A tryptophan in a loop of the bacterial protein APH lies at the heart of the site studied here, flanked by a phenylalanine and a stretch of largely nonpolar surface. The binder is a 64-residue miniprotein. All structures are computer models, and every effect on binding is predicted from them rather than measured.

Target sequence: MANNLQLVKSEIGISEQLETRYRKWLDNDVLWADFTQFIHGDLYAGHVLASKDGAVSGVIDWSTAHIDDPAIDFAGHVTLFGEESLKTLIIEYEKLGGKVWNKLYEQTLERAAASPLMYGLFALETQNESLIVGAKAQLGVI

Starting binder sequence: SAEEMKKAARQLLLLILARLKAYGFDFDEDDIKKIWKQIVKAAVKYDPGFDEEDFELDDDFKAN

Predicted starting complex, target first:
């Protein structure tokens, strides 16, 4: 993550405010789980599909599925439904037998705030100029 | 290993089910199996050393 932050800073740029937040987050060891999980990697509400009758039609866009920090797949929920709903989601996940840690909530908030950083990394990996311009806007450069 | 990956993949199933509940959707055993098949395909694509047949869903998962 620290190398990735430096890469985005050097190749795209980042506002001082966001850089300070991300460096504080990366240095805060107590937030991070001591385990990883298989994750979707881009699990926002639009990728969780349902039919008009309430039946689930499928989950889409699996291209970023990998082993990583489980908080990544909670972050998309926060953006649309807010922090109180995130608390409820974590409770329901644990009730179903999901593995949690005591800082999952706080780590998820930092993951949601790091979305501009992850977008910048994706833009650089794909070498897509349109995505790089979008990343500059999200990272507060333009 | 296949066992470790299956455990990791089961956690993703549980998260998706929790998110569907949060969205107000009902689901049944067929819906759970459909989602699980999608997870397994993604896991095999991520690490082709696995076989889809190694990921049979067992009795530990229930729709609640």
């Amino acid at each position: 993550m620290a190398n990735n932050l430096q890469l985005v800073k050097s190749e795209i740029g980042i506002s001082e405010q966001l850089e300070t937040r991300y460096r504080k987050w990366l240095d805060n060891d107590v937030l991070w789980a001591d385990f990883t999980q298989f994750i979707h990697g881009d699990l926002y509400a639009g990728h969780v599909l349902a039919s008009k009758d309430g039946a689930v039609s499928g989950v889409i866009d699996w291209s970023t599925a990998h082993i990583d920090d489980p908080a990544i797949d909670f972050a998309g929920h926060v953006t649309l439904f807010g922090e109180e709903s995130l608390k409820t989601l974590i409770i329901e996940y644990e009730k179903l037998g999901g593995k949690v840690w005591n800082k999952l909530y706080e780590q998820t908030l930092e993951r949601a705030a790091a979305s501009p950083l992850m977008y910048g990394l994706f833009a650089l990996e794909t070498q897509n100029e349109s995505l790089i311009v979008g990343a500059k806007a999200q990272l507060g450069v333009i | 290993s296949a066992e470790e990956m299956k455990k990791a993949a089961r956690q993703l199933l549980l998260l998706i089910l929790a998110r569907l509940k949060a969205y107000g959707f009902d689901f049944d055993e067929d819906d759970i199996k459909k989602i699980w098949k999608q997870i397994v395909k993604a896991a095999v694509k991520y690490d082709p050393g696995f076989d889809e047949e190694d990921f049979e869903l067992d009795d530990d998962f229930k729709a609640n």

The binder's first helix runs across the site, from the target's Phe38 and Trp62 to its Tyr93 and Phe81. The second helix also covers Phe38 and Trp62. Each step alters the incumbent, meaning the best design so far, and is compared with it. All substitutions are in the binder.

## Step 1: Asp26Lys

Asp26Lys is flagged for a possible affinity gain. In the loop between the binder's helices, both the old and the new residue only graze the target's Gly54, Ala55 and Val56, so the contacts do not explain the result. A positive charge may simply suit the neighborhood of the target's Asp53 better than a negative one. Lys26 is carried forward.

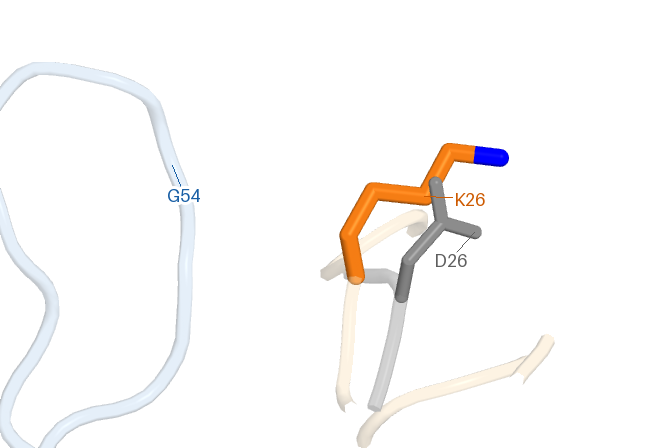
Asp26Lys beside the target's Gly54, with the old side chain in gray, the new one in orange and the target in blue. Here and below, any dashes link polar atoms that lie close in one sampled model; some don't hold up in repeat predictions, and the text doesn't count them.

## Step 2: Ala18Leu, Arg19Gln and Lys34Arg

In the variant with Ala18Leu, Arg19Gln and Lys34Arg, the predicted hold on the target is weaker. In the first helix, Leu18 adds contact with the target's Leu89. The shorter Gln19 hydrogen-bonds to the target's Asp73 backbone but gives up the arginine's backbone bond to Leu43 and its packing against Leu43 and Tyr44. In the second helix, Arg34 loses the lysine's bond to the target's Ser57 backbone. Either loss could contribute, and the incumbent stays.

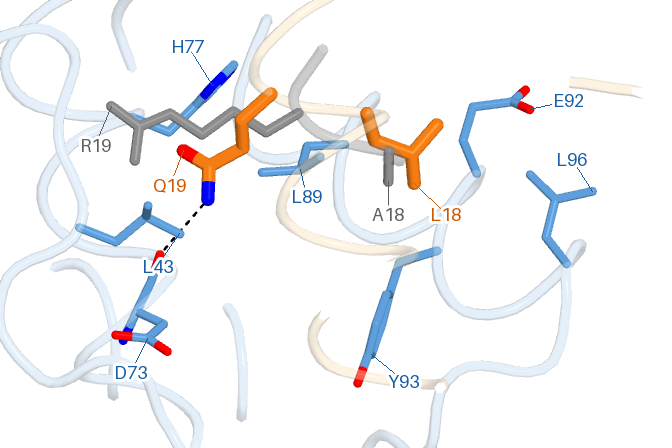
Arg19Gln and Ala18Leu with the target's Leu43, Asp73, Leu89, Glu92 and Tyr93.

## Step 3: Ile39Val

Ile39Val is predicted to leave the binder's hold looser than the incumbent's. From the second helix, isoleucine spans the target's Phe38 and Trp62, whereas valine, one carbon smaller, reaches only Trp62. Poorer coverage of this aromatic pair is the likely cost, despite a new salt bridge from the binder's Lys21 to the target's Glu92. Ile39 is retained.

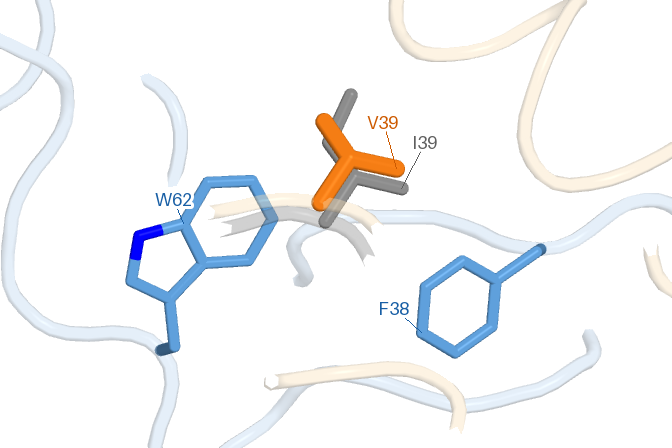
Ile39Val against the target's Phe38 and Trp62.

## Step 4: Ala8Lys, Ala22Leu and Asp28Ser

Evaluated together, Ala8Lys, Ala22Leu and Asp28Ser greatly help predicted binding. Both alanines lie in the first helix and hardly reach the target. Lys8 extends along the target's Gln37 and hydrogen-bonds to both the side chain and the backbone of Thr36. Leu22 settles against the target's Thr88, Leu89 and Glu92, while loop position 28 has no lasting contact before or after. Filling two underused positions plausibly explains the gain, although the credit cannot be divided. All three substitutions join the incumbent.

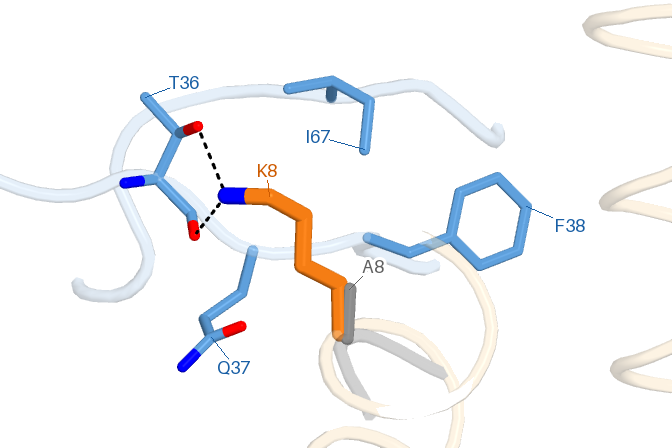
Ala8Lys with the target's Thr36, Gln37, Phe38 and Ile67.

## Step 5: Lys62Val

Lys62Val is flagged for a possible affinity loss. Near the end of the binder chain, neither lysine nor valine makes sustained contact with the target. The contacts offer no explanation, and the substitution is dropped.

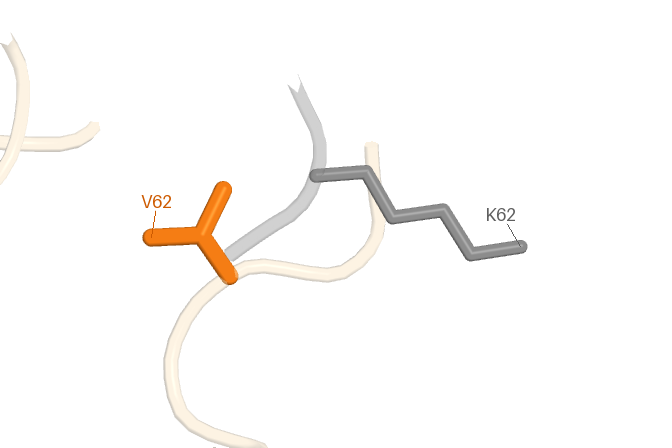
Lys62Val, with the old binder overlaid on the new pose and no target residue close enough to draw.

## Step 6: Phe25Leu

In the Phe25Leu variant, the modelled hold on the target is stronger. This loop residue keeps its contact with the target's Ala50 and exchanges Val56 for Gly54. The binder's Lys26 now rests against the target's Ala55, and its Arg19 against His77, while its Ile16 shifts from Val59 to Trp62. A smaller, more flexible hydrophobic side chain may let the loop seat better on these small target residues. Leu25 is carried forward.

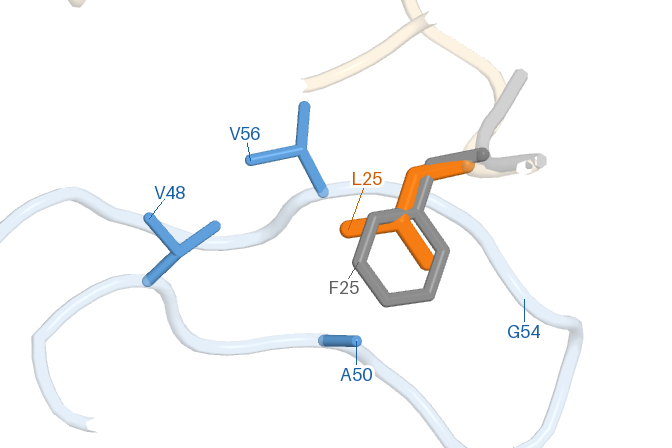
Phe25Leu among the target's Val48, Ala50, Gly54 and Val56.

## Step 7: Ala63Lys

Ala63Lys leaves the computed hold looser than the incumbent's. This tail position stays clear of the interface with either side chain, and the only contact change, the binder's Ile16 meeting the target's Leu43, does not account for the decline. Ala63 stays.

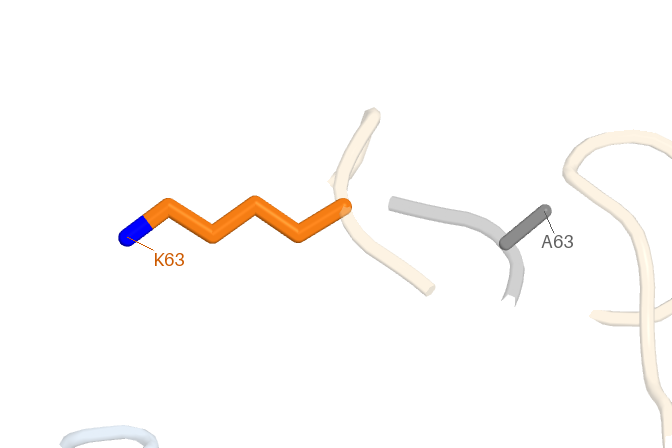
Ala63Lys, with the old binder superimposed on the new pose and no target residue within drawing range.

## Step 8: Gln38Asn

Gln38Asn neither clearly helps nor hurts predicted binding. The shorter amide in the second helix still lies against the target's Trp62 but loses the hydrogen bond to its Val59 backbone. Either that bond contributes little, or renewed contact between the binder's Ile16 and the target's Val59 offsets it. The incumbent keeps Gln38.

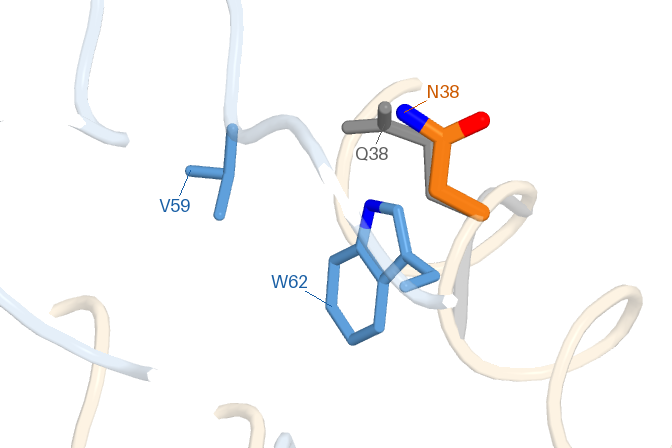
Gln38Asn beside the target's Val59 and Trp62.

## Step 9: Met5Gln, Leu12His and Asp31Glu

The combination of Met5Gln, Leu12His and Asp31Glu is flagged for a large predicted affinity loss. In the first helix, Gln5 abandons the methionine's contacts with the target's Phe38 and Ile67. His12 keeps the target's Ile39, His40 and Trp62 and gains a hydrogen bond to Asp73, but it too loses Phe38. In the second helix, Glu31 only brushes the target's Val56, on which the aspartate rested. Two polar replacements around Phe38 are a plausible cause, though neither is tested alone. None of the three is kept.

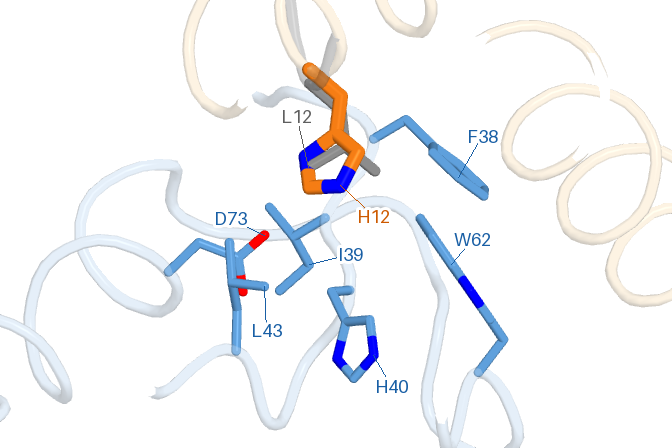
Leu12His with the target's Phe38, Ile39, His40, Trp62 and Asp73.

## Step 10: Leu17Asp

In the Leu17Asp variant, the expected hold is weaker. Leucine only skims the target's Leu96, while aspartate presses against it, placing a charge beside a nonpolar group. Aspartate is also poorly suited to the middle of a helix. Either effect might underlie the contacts that the binder's Leu15, Ile16 and Arg19 lose with the target's Leu43, Trp62 and His77, respectively. Leu17 is retained.

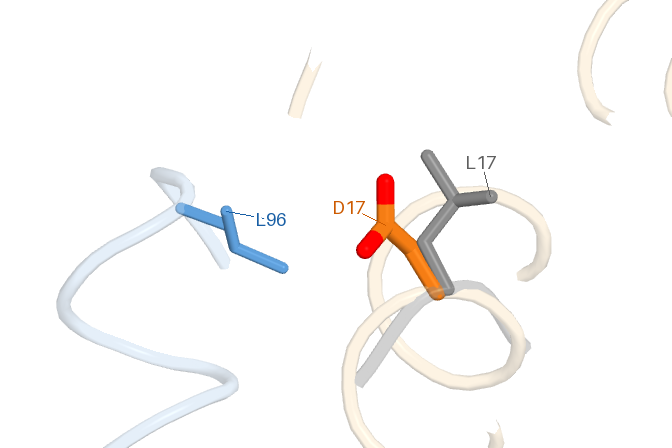
Leu17Asp next to the target's Leu96.

## Step 11: Lys8Arg, Gly24Ser and Phe27Tyr

Lys8Arg, Gly24Ser and Phe27Tyr together leave the predicted hold about as it was. Arg8 preserves the bond to the target's Thr36 backbone and the contacts with Gln37 and Phe38, but loses the Thr36 side-chain bond and Ile67. Loop positions 24 and 27 remain marginal to the target's Gly54 and Val56. Either long, basic side chain appears workable at position 8, and the incumbent stands.

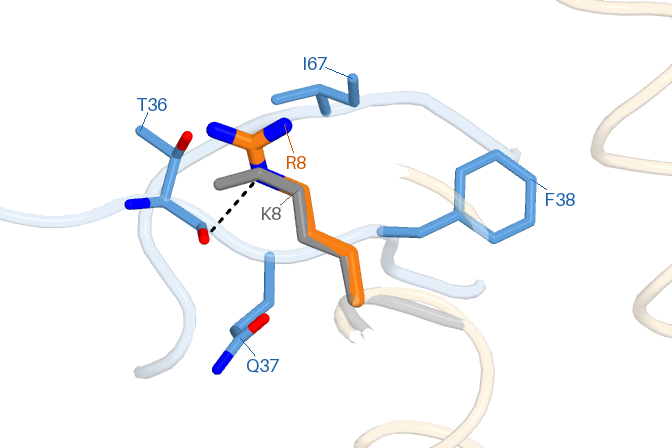
Lys8Arg with the target's Thr36, Gln37, Phe38 and Ile67.

## Step 12: Gln11Glu, Leu15Ile and Ala18Glu

Taken together, Gln11Glu, Leu15Ile and Ala18Glu, all in the first helix, hurt modelled binding. Glu11 still bonds to the target's Tyr93 and Lys99 but loses the bond to the Gly97 backbone, for which it lacks glutamine's amide donor. Ile15, branched close to the main chain, keeps the target's Phe74 and Tyr93 but loses Leu43, Asp73 and Leu89. Glu18 brings a negative charge close to the target's Glu92. Any of these could be responsible, and the set is discarded.

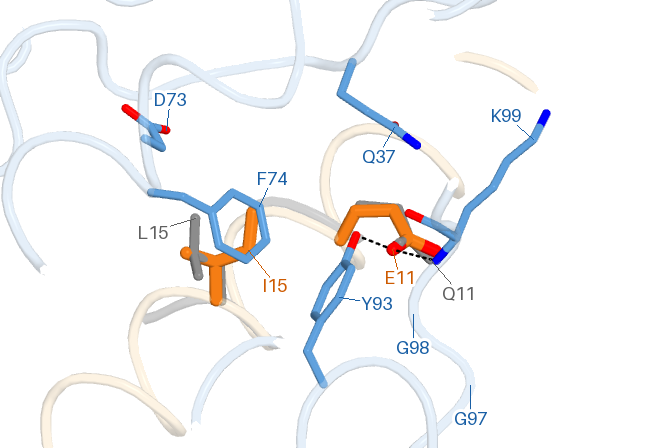
Gln11Glu and Leu15Ile with the target's Asp73, Phe74, Tyr93, Gly97 and Lys99.

## Step 13: Met5Tyr

Met5Tyr is flagged as possibly neutral for affinity. Tyrosine covers the target's Phe38 and Ile67 as methionine does, which suggests that a ring can supply the same nonpolar surface. The binder's Gln11 loses its bond to the target's Gly97 backbone without evident net cost. Met5 stays.

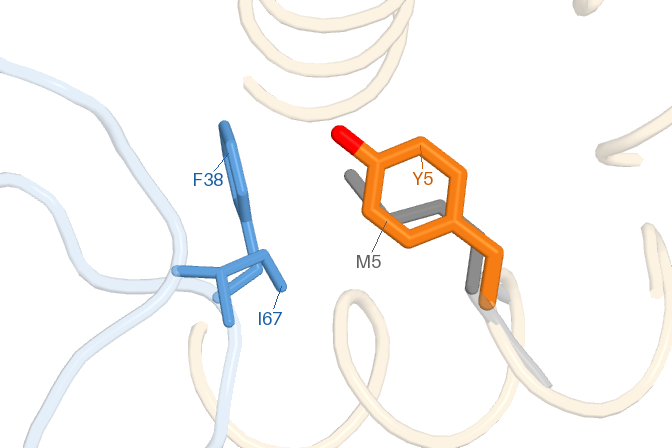
Met5Tyr against the target's Phe38 and Ile67.

## Step 14: Met5Trp, Lys21Asn and Tyr23Ile

With Met5Trp, Lys21Asn and Tyr23Ile, the predicted hold is weaker. Trp5 maintains contact with the target's Phe38 and Ile67, and Asn21 gives up only a faint approach to Glu92 and Leu96. At the end of the first helix, Ile23 keeps the target's Phe81 but loses the tyrosine's contacts with Ala45 and Val48. The binder's Arg19 also loses its bond to the target's Asp73 backbone. Underfilling at position 23 is a likely but unisolated cause, and the incumbent remains.

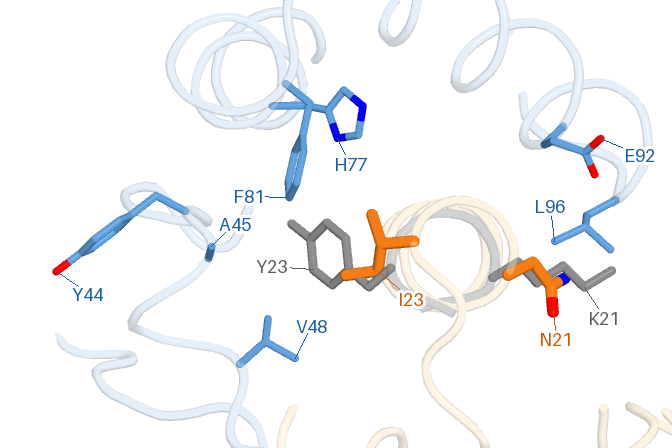
Tyr23Ile and Lys21Asn with the target's Ala45, Val48, Phe81, Glu92 and Leu96.

## Step 15: Leu14Val

Leu14Val leaves the computed hold essentially unchanged. From the first helix, valine still touches the target's Tyr93 and Leu96 and loses only Gly97, so leucine's extra reach seems dispensable. With no gain from the change, Leu14 is retained.

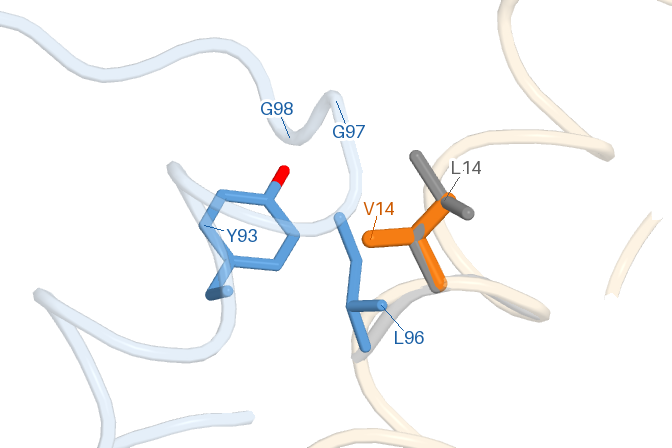
Leu14Val beside the target's Tyr93, Leu96 and Gly97.

## Step 16: Tyr23Trp

Tyr23Trp hurts predicted binding. Tryptophan meets the same target residues as tyrosine: Ala45, Val48 and Phe81. However, the binder's Arg19 loses the target's His77 and its bond to the Asp73 backbone, and the binder's Ile16 trades Trp62 for Leu43. Ile23 was accompanied by similar shifts, suggesting that tyrosine's particular size and shape help seat the helix. Tyr23 stays.

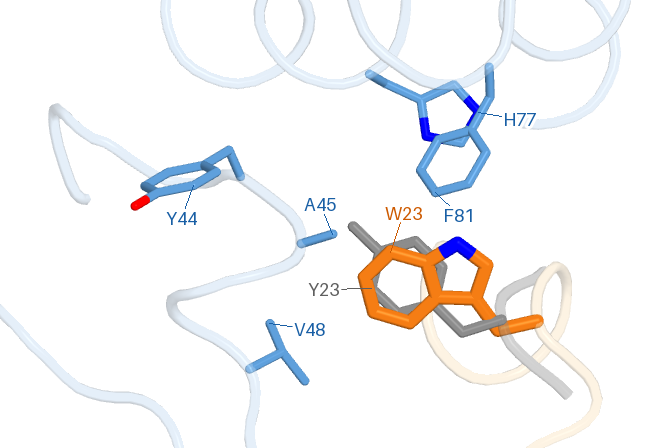
Tyr23Trp among the target's Ala45, Val48, His77 and Phe81.

## The final design

The best design is the one formed in step 6, carrying Ala8Lys, Ala22Leu, Phe25Leu, Asp26Lys and Asp28Ser. It is predicted to bind far better than the starting design, and its interface is modelled with confidence.

Final binder sequence: SAEEMKKKARQLLLLILARLKLYGLKFSEDDIKKIWKQIVKAAVKYDPGFDEEDFELDDDFKAN

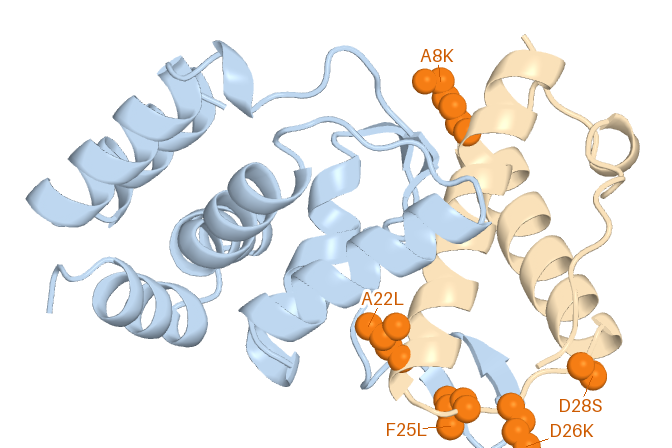
The final complex, with the target in pale blue, the binder in pale orange and the side chains that differ from the start as orange spheres.

## What the predictions favor

The predictions favor nonpolar cover over the target's Phe38, Trp62 and Ile67, supplied by the binder's Leu12, Ile39 and methionine or tyrosine at position 5, with support from Ala42, Ala43 and Tyr46. Along the first helix, the favored design sets Leu15 against the target's Phe74 and Tyr93, Leu22 against Leu89, and Tyr23 against Ala45, Val48 and Phe81. In the binder's loop, leucine is preferred to phenylalanine at 25, and lysine to aspartate at 26.

Its polar anchors are long side chains that reach the target's backbone: lysine or arginine at 8 for Thr36, Gln11 for Lys99, and Arg19 for Leu43 and Asp73. Binder positions 14 and 38 tolerate slightly shorter residues.

Single substitutions argue against valine at binder position 39, tryptophan at 23 and aspartate at 17, and the tail changes at 62 and 63 fare worse for unclear reasons. Combined substitutions suggest, less firmly, avoiding a shorter side chain at 19, polar replacements facing the target's Phe38, and negative charge beside its Glu92.